# An antibody Fv against a helical face of a RelE/ParE family toxin

The binder covered a largely helical surface of the target, a type II toxin-antitoxin system RelE/ParE family toxin from Dyadobacter, where aromatic and aliphatic side chains lay among charged and polar ones. All structures were computed, and the effects on binding are estimates that no experiment has tested.

Target sequence: MARINWSEEARQDLDTIFLRLNSESLSYSKKWINDVFSKIELLEKFPNMGRTVPETRLTSIREILVGKYRVIYNVAKNNVIEIMAIRHSLRPLSEF

Starting Fv: VH: EVQLVQSGAEVKKPGESLKISCKGSGYNFDYGAIGWVRQMPGKGLEWMGLIFPLLSYIEYSPSFQGQVTISADKSITTAYLQWSSLKASDTAMYYCARFRYNGNGAGESWGQGTLVTVSS VL: DIVMTQTPLSSPVTLGQPASISCRSSQSLVDIEGNNLLSWLQQRPGQPPRLLIYEASNRVSGVPDRFSGSGAGTDFTLKISRVEAEDVGVYYCMQTLEDPDTFGGGTKVEIK

Co-folded model of the target and the binder:
Amino acid sequence: MARINWSEEARQDLDTIFLRLNSESLSYSKKWINDVFSKIELLEKFPNMGRTVPETRLTSIREILVGKYRVIYNVAKNNVIEIMAIRHSLRPLSEF
Amino acid sequence: EVQLVQSGAEVKKPGESLKISCKGSGYNFDYGAIGWVRQMPGKGLEWMGLIFPLLSYIEYSPSFQGQVTISADKSITTAYLQWSSLKASDTAMYYCARFRYNGNGAGESWGQGTLVTVSS
Amino acid sequence: DIVMTQTPLSSPVTLGQPASISCRSSQSLVDIEGNNLLSWLQQRPGQPPRLLIYEASNRVSGVPDRFSGSGAGTDFTLKISRVEAEDVGVYYCMQTLEDPDTFGGGTKVEIK
């Protein structure tokens, strides 16, 4: 199974998104964050389950969807998955 | 196997400080909230609050805000419940539990409890 | 806070007979997706609590099918179709719709 590494940017994205969702619905924010965790656990078994990110033209950079958010990750060497960023699905990746 | 192992029973006097622990194993400690529940002798369950170890988020029930401190150390997969000054009314069993909140009941696990006795 | 009221406080039952536990909330437990955020916990004597039912009616894997949950909105029921000796303990309902999470007062199931 692959090892998951969270970048500092991705951790900050989690905090920001959680607090934003929490301001609308606490029960949904708790559900959403744990849906993220559940899908990350699947990535440990299936590193390539996400689709490639067209903007990058790199087959190692992939994404999964959780609610309205894209979780951007890289399938790195030595069986490591790097969680790079989390972005709203309507937001382009020009800033990564 | 998911396991939550709590620190041992404590006998304390009023005014003393205390920090009890809840060590998780068999899962990624970053993934899931750790909640704390009080059960006074012969009484029901009371929600105290929770922490998401990967986030900066800590929730306290209003009854416990300012009365206890909830924290975690991810490097040793351990959550903590702490009092700066114990009262006799703090005598209770304290449980930690892992909560998933996303309809996945299989992810919920409970520690064995820590009995705290505060008497003069 | 959402107040959770359980009845009865104590349910003595003959082995092999059914038991029924009621939980009523002070407001609806239905979330934006239409799910009822009500759980049932079992606490056997001397043991920590154990989750039996989540989202009102979903049995956790490994929980015997003699346990069933029903209800919606503000009224919920846990049924044990045929009580066994191992079912002795206190049963709690718990809501997770709003902070703080809250528990019912508990219902003690015992063999008479």

Numbering is sequential along each chain. Binder residues are marked VH or VL, and unmarked residues belong to the target. Each candidate was made from, and compared with, the running best, initially the starting Fv.

## The heavy-chain loops and their VL neighbours

The first candidate combined VH p.Glu59Asp (CDR-H2) with VH p.Arg98Ser (CDR-H3), and predicted affinity decreased sharply. The original residues formed salt bridges with Lys30 and Glu41, respectively. Shortening the acid and removing the base may have broken these pairs, but no reliable pose emerged to confirm it.

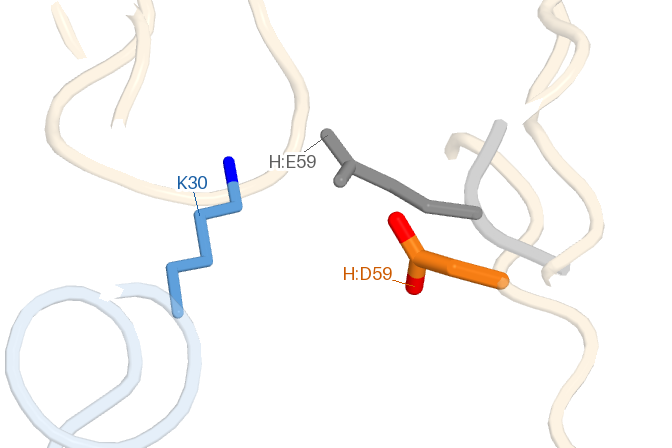
VH p.Glu59Asp beside Lys30, with the old side chain gray, the new one orange and the target blue. Throughout, dashed lines are the polar contacts of just the one model drawn; a bond that most other predictions lack is treated as absent in the text.

With VH p.Tyr57Phe (CDR-H2) and VH p.Asn102Leu (CDR-H3), predicted binding was much weaker. The tyrosine had rested against Phe18, while the asparagine hydrogen-bonded to Asp35, Ser38 and the Asn34 backbone. A leucine side chain cannot make such bonds, although the uncertain complex left the cause open.

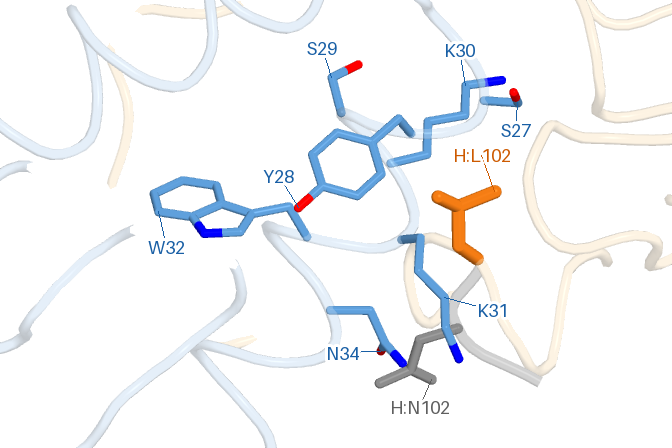
VH p.Asn102Leu with Lys30, Lys31 and Asn34.

VH p.Leu54Tyr (CDR-H2) plus VH p.Phe99Leu (CDR-H3) came out far behind in the prediction. VH Leu54 had nestled among Trp6, Arg11, Leu14 and Phe37, whereas VH Phe99 only grazed Asn34. A hydroxyl may suit that largely nonpolar pocket poorly, but the candidate could not be placed confidently.

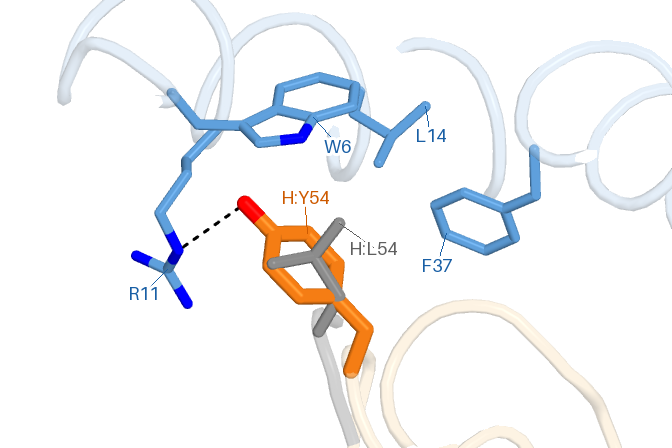
VH p.Leu54Tyr with Trp6, Arg11, Leu14 and Phe37.

Within CDR-H2, VH p.Leu55Asp and VH p.Tyr57Met were expected to reduce affinity greatly. The leucine had covered Leu14, Asp15, Phe18 and Ile33, and the tyrosine also met Phe18. No dependable structure resulted; plausibly, a carboxylate was costly among hydrophobic groups and beside Asp15.

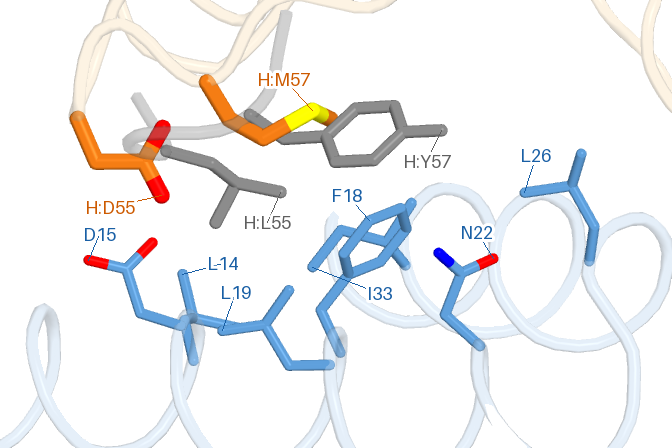
VH p.Leu55Asp and VH p.Tyr57Met laid onto the earlier pose, near Leu14, Asp15, Phe18 and Ile33.

Pairing VH p.Leu55Phe with VL p.Leu37Asn (CDR-L1) decreased predicted affinity steeply. The phenylalanine kept the leucine's hydrophobic partners but lost Asp15, and the asparagine turned a marginal contact with Ser27 into a hydrogen bond. VH Ser56 lost its backbone bond to Asp15 and VH Phe52 its packing against Lys30, suggesting that the larger ring displaced CDR-H2.

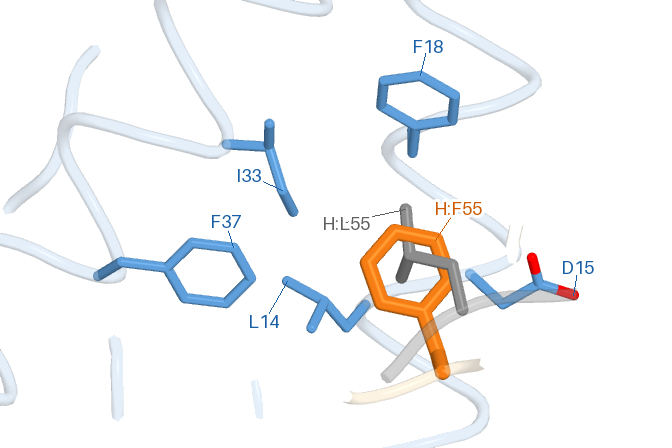
VH p.Leu55Phe with Leu14, Asp15, Phe18 and Ile33.

For VH p.Leu50Trp (CDR-H2) with VH p.Arg100Ser (CDR-H3), predicted binding was far weaker. The leucine had only brushed Lys30, but the arginine had hydrogen-bonded to Asn34 and Ser38 and paired with Glu41. Without a trustworthy pose, crowding by tryptophan and lost polar contacts both remained possible causes.

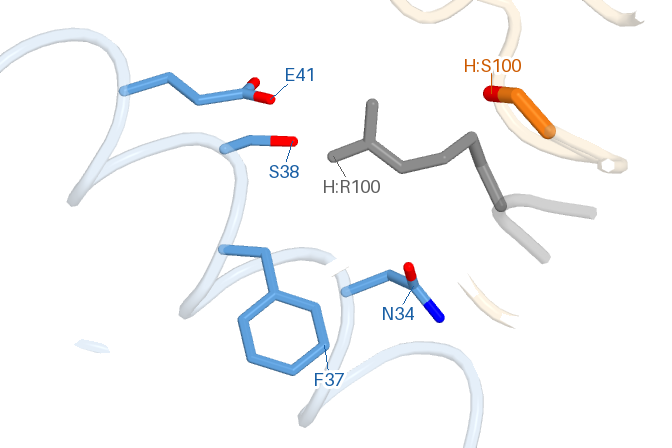
VH p.Arg100Ser superimposed on the earlier pose, near Asn34, Ser38 and Glu41.

VH p.Phe52Leu (CDR-H2) and VL p.Leu97Gly (CDR-L3) came out well behind in the prediction. The ring had lain against Phe18, Lys30 and Ile33, while VL Leu97 scarcely reached Ser27. Reduced packing or a looser loop could have been responsible, though the binding mode was unresolved.

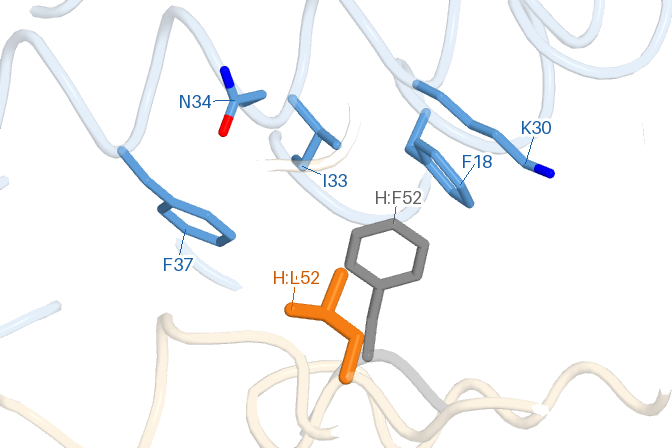
VH p.Phe52Leu with Phe18, Lys30 and Ile33.

VH p.Asn102Pro with VL p.Asp99Asn (CDR-L3) left predicted affinity about the same. Proline gave up the hydrogen bonds to Asn34, Asp35 and Ser38, and VL Asn99 lost the aspartate's salt bridge to Lys30 and most of its contact with Leu26. The contacts did not explain this tolerance. The starting Fv remained the running best.

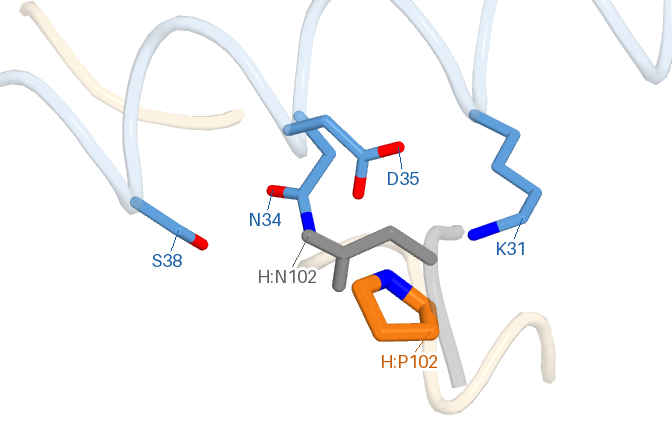
VH p.Asn102Pro with Lys31, Asn34, Asp35 and Ser38.

## The hydrophobic patch and the Lys31 edge

With VH p.Leu54Phe and VL p.Asn35Asp (CDR-L1), predicted affinity increased. Phenylalanine retained the leucine's contacts with Trp6, Arg11, Leu14 and Phe37 and added a backbone hydrogen bond to Arg11. The aspartate, replacing a residue with no steady partner, formed a salt bridge with Lys31, as did VL Asp31. Fuller packing, complementary charge or both may have helped, and both mutations were carried forward.

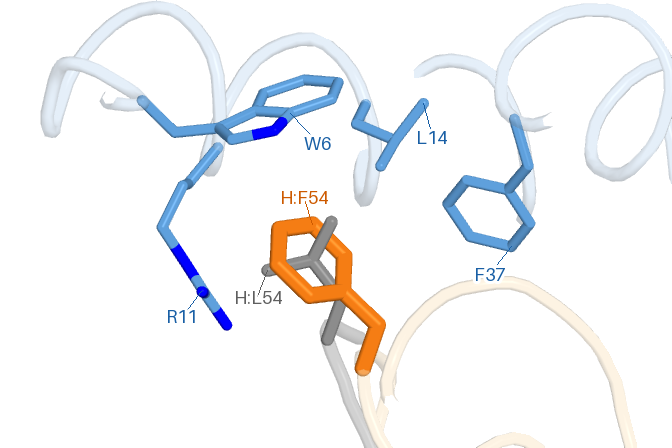
VH p.Leu54Phe among Trp6, Arg11, Leu14 and Phe37.

VH p.Phe52Lys together with VH p.Asn102Tyr was expected to reduce affinity severely. The phenylalanine had contacted Lys30 and Ile33, and the asparagine Asn34, Asp35 and Ser38. No convincing pose was found, but a positive charge beside Lys30 and a bulky ring at the polar site were plausible liabilities.

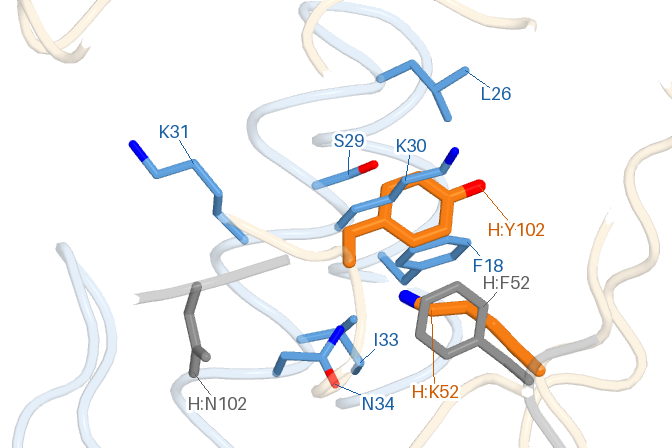
VH p.Asn102Tyr and VH p.Phe52Lys overlaid on the earlier pose, near Lys30, Ile33 and Asn34.

Predicted binding for VH p.Phe52Ile with VH p.Arg100Ala was weaker. Isoleucine met Phe18 and Phe37 instead of Lys30 and Ile33, and alanine forfeited the Glu41 salt bridge. VH Asn102 also lost its bonds to Ser38 and the Asn34 backbone, so both loops may have loosened.

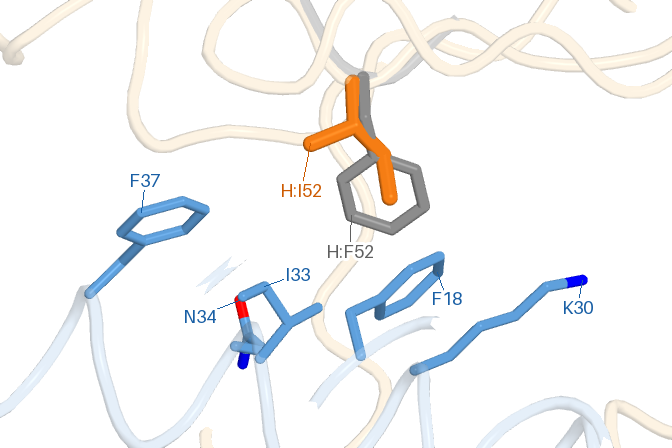
VH p.Phe52Ile with Phe18, Lys30, Ile33 and Phe37.

VH p.Leu55Val and VH p.Tyr57Trp came out roughly level in the prediction and were not kept. Valine exchanged Leu14 for Asp15 while retaining Phe18 and Ile33, and tryptophan extended the Phe18 contact to Leu19. Hydrophobic coverage was apparently preserved.

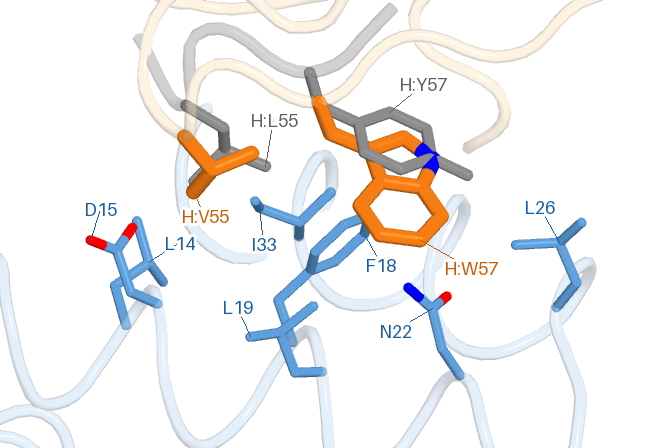
VH p.Leu55Val and VH p.Tyr57Trp with Leu14, Asp15, Phe18 and Leu19.

## The helix from Leu26 to Glu41 and the adjoining pocket

Combining VH p.Ala33Ser (CDR-H1) with VL p.Asp99Asn was expected to enhance affinity. Serine lacked even the alanine's faint contact with Asn34, and VL Asn99 drew back from Leu26. VH Phe52 gained packing against Phe37, so any benefit was perhaps indirect. Both mutations entered the running best.

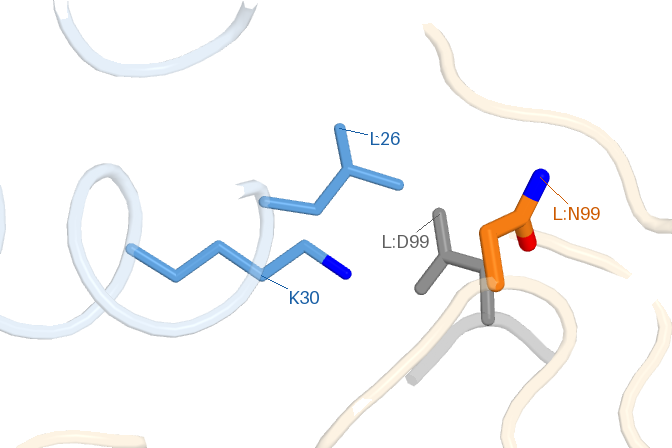
VL p.Asp99Asn with Leu26 and Lys30.

After VH p.Tyr31Pro (CDR-H1) and VL p.Asp31Glu (CDR-L1), predicted affinity decreased greatly. The tyrosine had hydrogen-bonded to Trp6 and lain across Phe37, Ile40 and Glu41, while the aspartate paired with Lys31. Proline probably could not replace that ring, but the pose was unreliable and the longer acid may also have contributed.

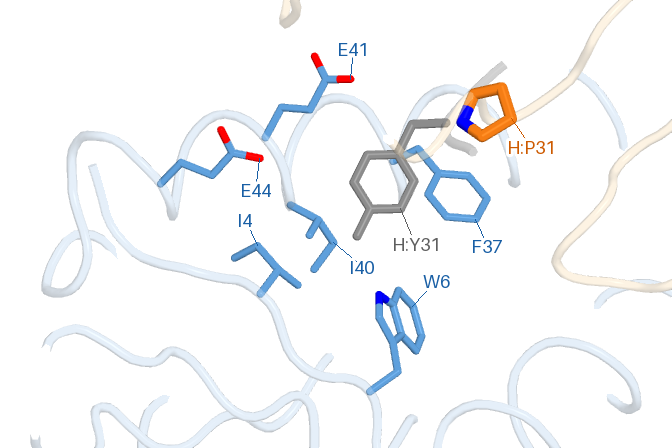
VH p.Tyr31Pro with Trp6, Phe37, Ile40 and Glu41.

The candidate bearing VH p.Glu59Tyr and VL p.Glu33Trp (CDR-L1) came out far behind in the prediction. The glutamates had formed salt bridges with Lys30 and Lys31, respectively. Tyrosine found no stable partner, and tryptophan lay against Tyr28 and Lys31, suggesting that aromatic packing did not compensate for lost charge pairing.

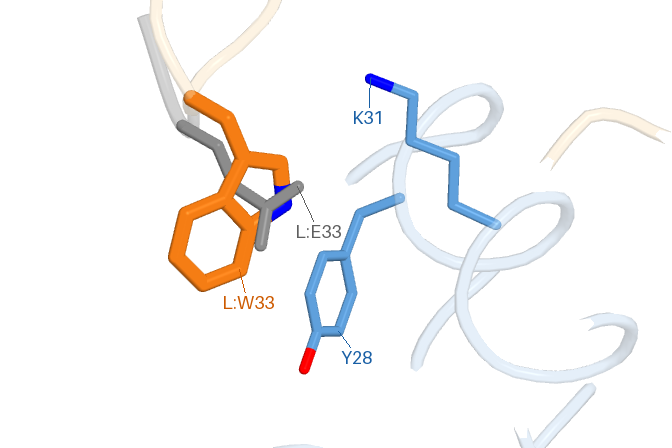
VL p.Glu33Trp with Tyr28 and Lys31.

VH p.Pro53Ile (CDR-H2) with VH p.Phe99Met made predicted binding stronger, and both were retained. Neither proline nor isoleucine steadily contacted the target, and methionine, like phenylalanine, only skimmed Asn34. Elsewhere, VH Tyr101 gained packing and a backbone hydrogen bond with Asn34, and VH Glu59 reached Leu26, although other contacts lapsed, including the bond from VH Phe54 to Arg11. The loops may have settled differently.

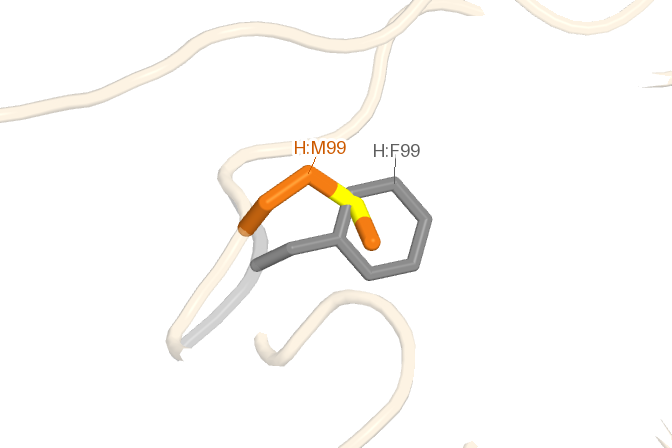
VH p.Phe99Met, with no target residue near enough to be drawn.

VL p.Asp35Tyr and VL p.Glu55Asp (CDR-L2) left predicted binding essentially unchanged and were not adopted. The tyrosine replaced a salt bridge to Lys31 with a glancing contact, and the shortened acid lost its slight touch on that lysine. VL Asp31 and VL Glu33 perhaps supplied enough negative charge.

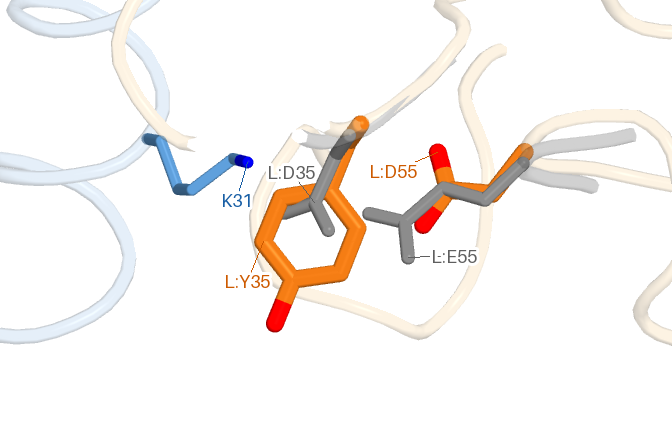
VL p.Asp35Tyr and VL p.Glu55Asp with Lys31.

With VH p.Phe54Ala and VH p.Tyr101Gln (CDR-H3), predicted affinity decreased sharply. Alanine kept Phe37 but lost Trp6, Arg11 and Leu14, while glutamine held neither of the tyrosine's partners, Lys30 and Asn34. VH Asn102 also lost contacts with Asn34 and Ser38. New salt bridges elsewhere apparently could not offset an emptied pocket and a looser CDR-H3.

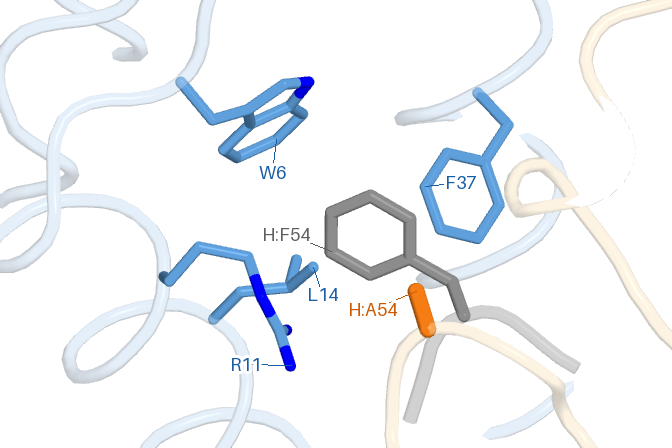
VH p.Phe54Ala with Trp6, Arg11, Leu14 and Phe37.

## The whole interface

The best design overall carried p.Ala33Ser, p.Pro53Ile, p.Leu54Phe and p.Phe99Met in VH, and p.Asn35Asp and p.Asp99Asn in VL. It came out far ahead of the starting Fv in the prediction, with a confidently modelled interface.

Final Fv: VH: EVQLVQSGAEVKKPGESLKISCKGSGYNFDYGSIGWVRQMPGKGLEWMGLIFIFLSYIEYSPSFQGQVTISADKSITTAYLQWSSLKASDTAMYYCARMRYNGNGAGESWGQGTLVTVSS VL: DIVMTQTPLSSPVTLGQPASISCRSSQSLVDIEGDNLLSWLQQRPGQPPRLLIYEASNRVSGVPDRFSGSGAGTDFTLKISRVEAEDVGVYYCMQTLENPDTFGGGTKVEIK

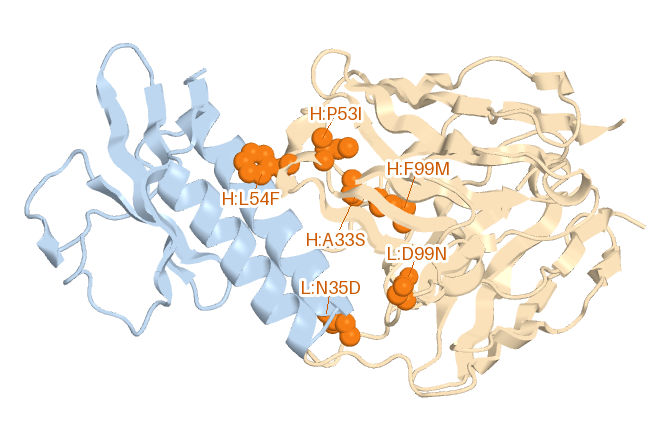
The final complex, with the target pale blue, the binder pale orange and side chains that differ from the start as orange spheres.

Because mutations came in pairs, preferences at single positions remain inferences. The predictions favored hydrophobic coverage by VH: phenylalanine at VH 54 in the Trp6 pocket, phenylalanine at VH 52 against Ile33, leucine or valine at VH 55, tyrosine or tryptophan at VH 57 over Phe18, and tyrosines at VH 31 and VH 101. They also favored acids facing the lysines, with VH Glu59 at Lys30 and VL Asp31 and VL Glu33 at Lys31, while VL Asp35 appeared dispensable. Compact asparagine or proline suited VH 102, and loop positions with little direct contact offered room for gains.

The changes to avoid, on these predictions, were charges in the hydrophobic patch, replacement of the rings at VH 31, 52 or 101, alanine or tyrosine at VH 54, larger side chains at VH 55 or 102, and loss of the glutamate at VH 59.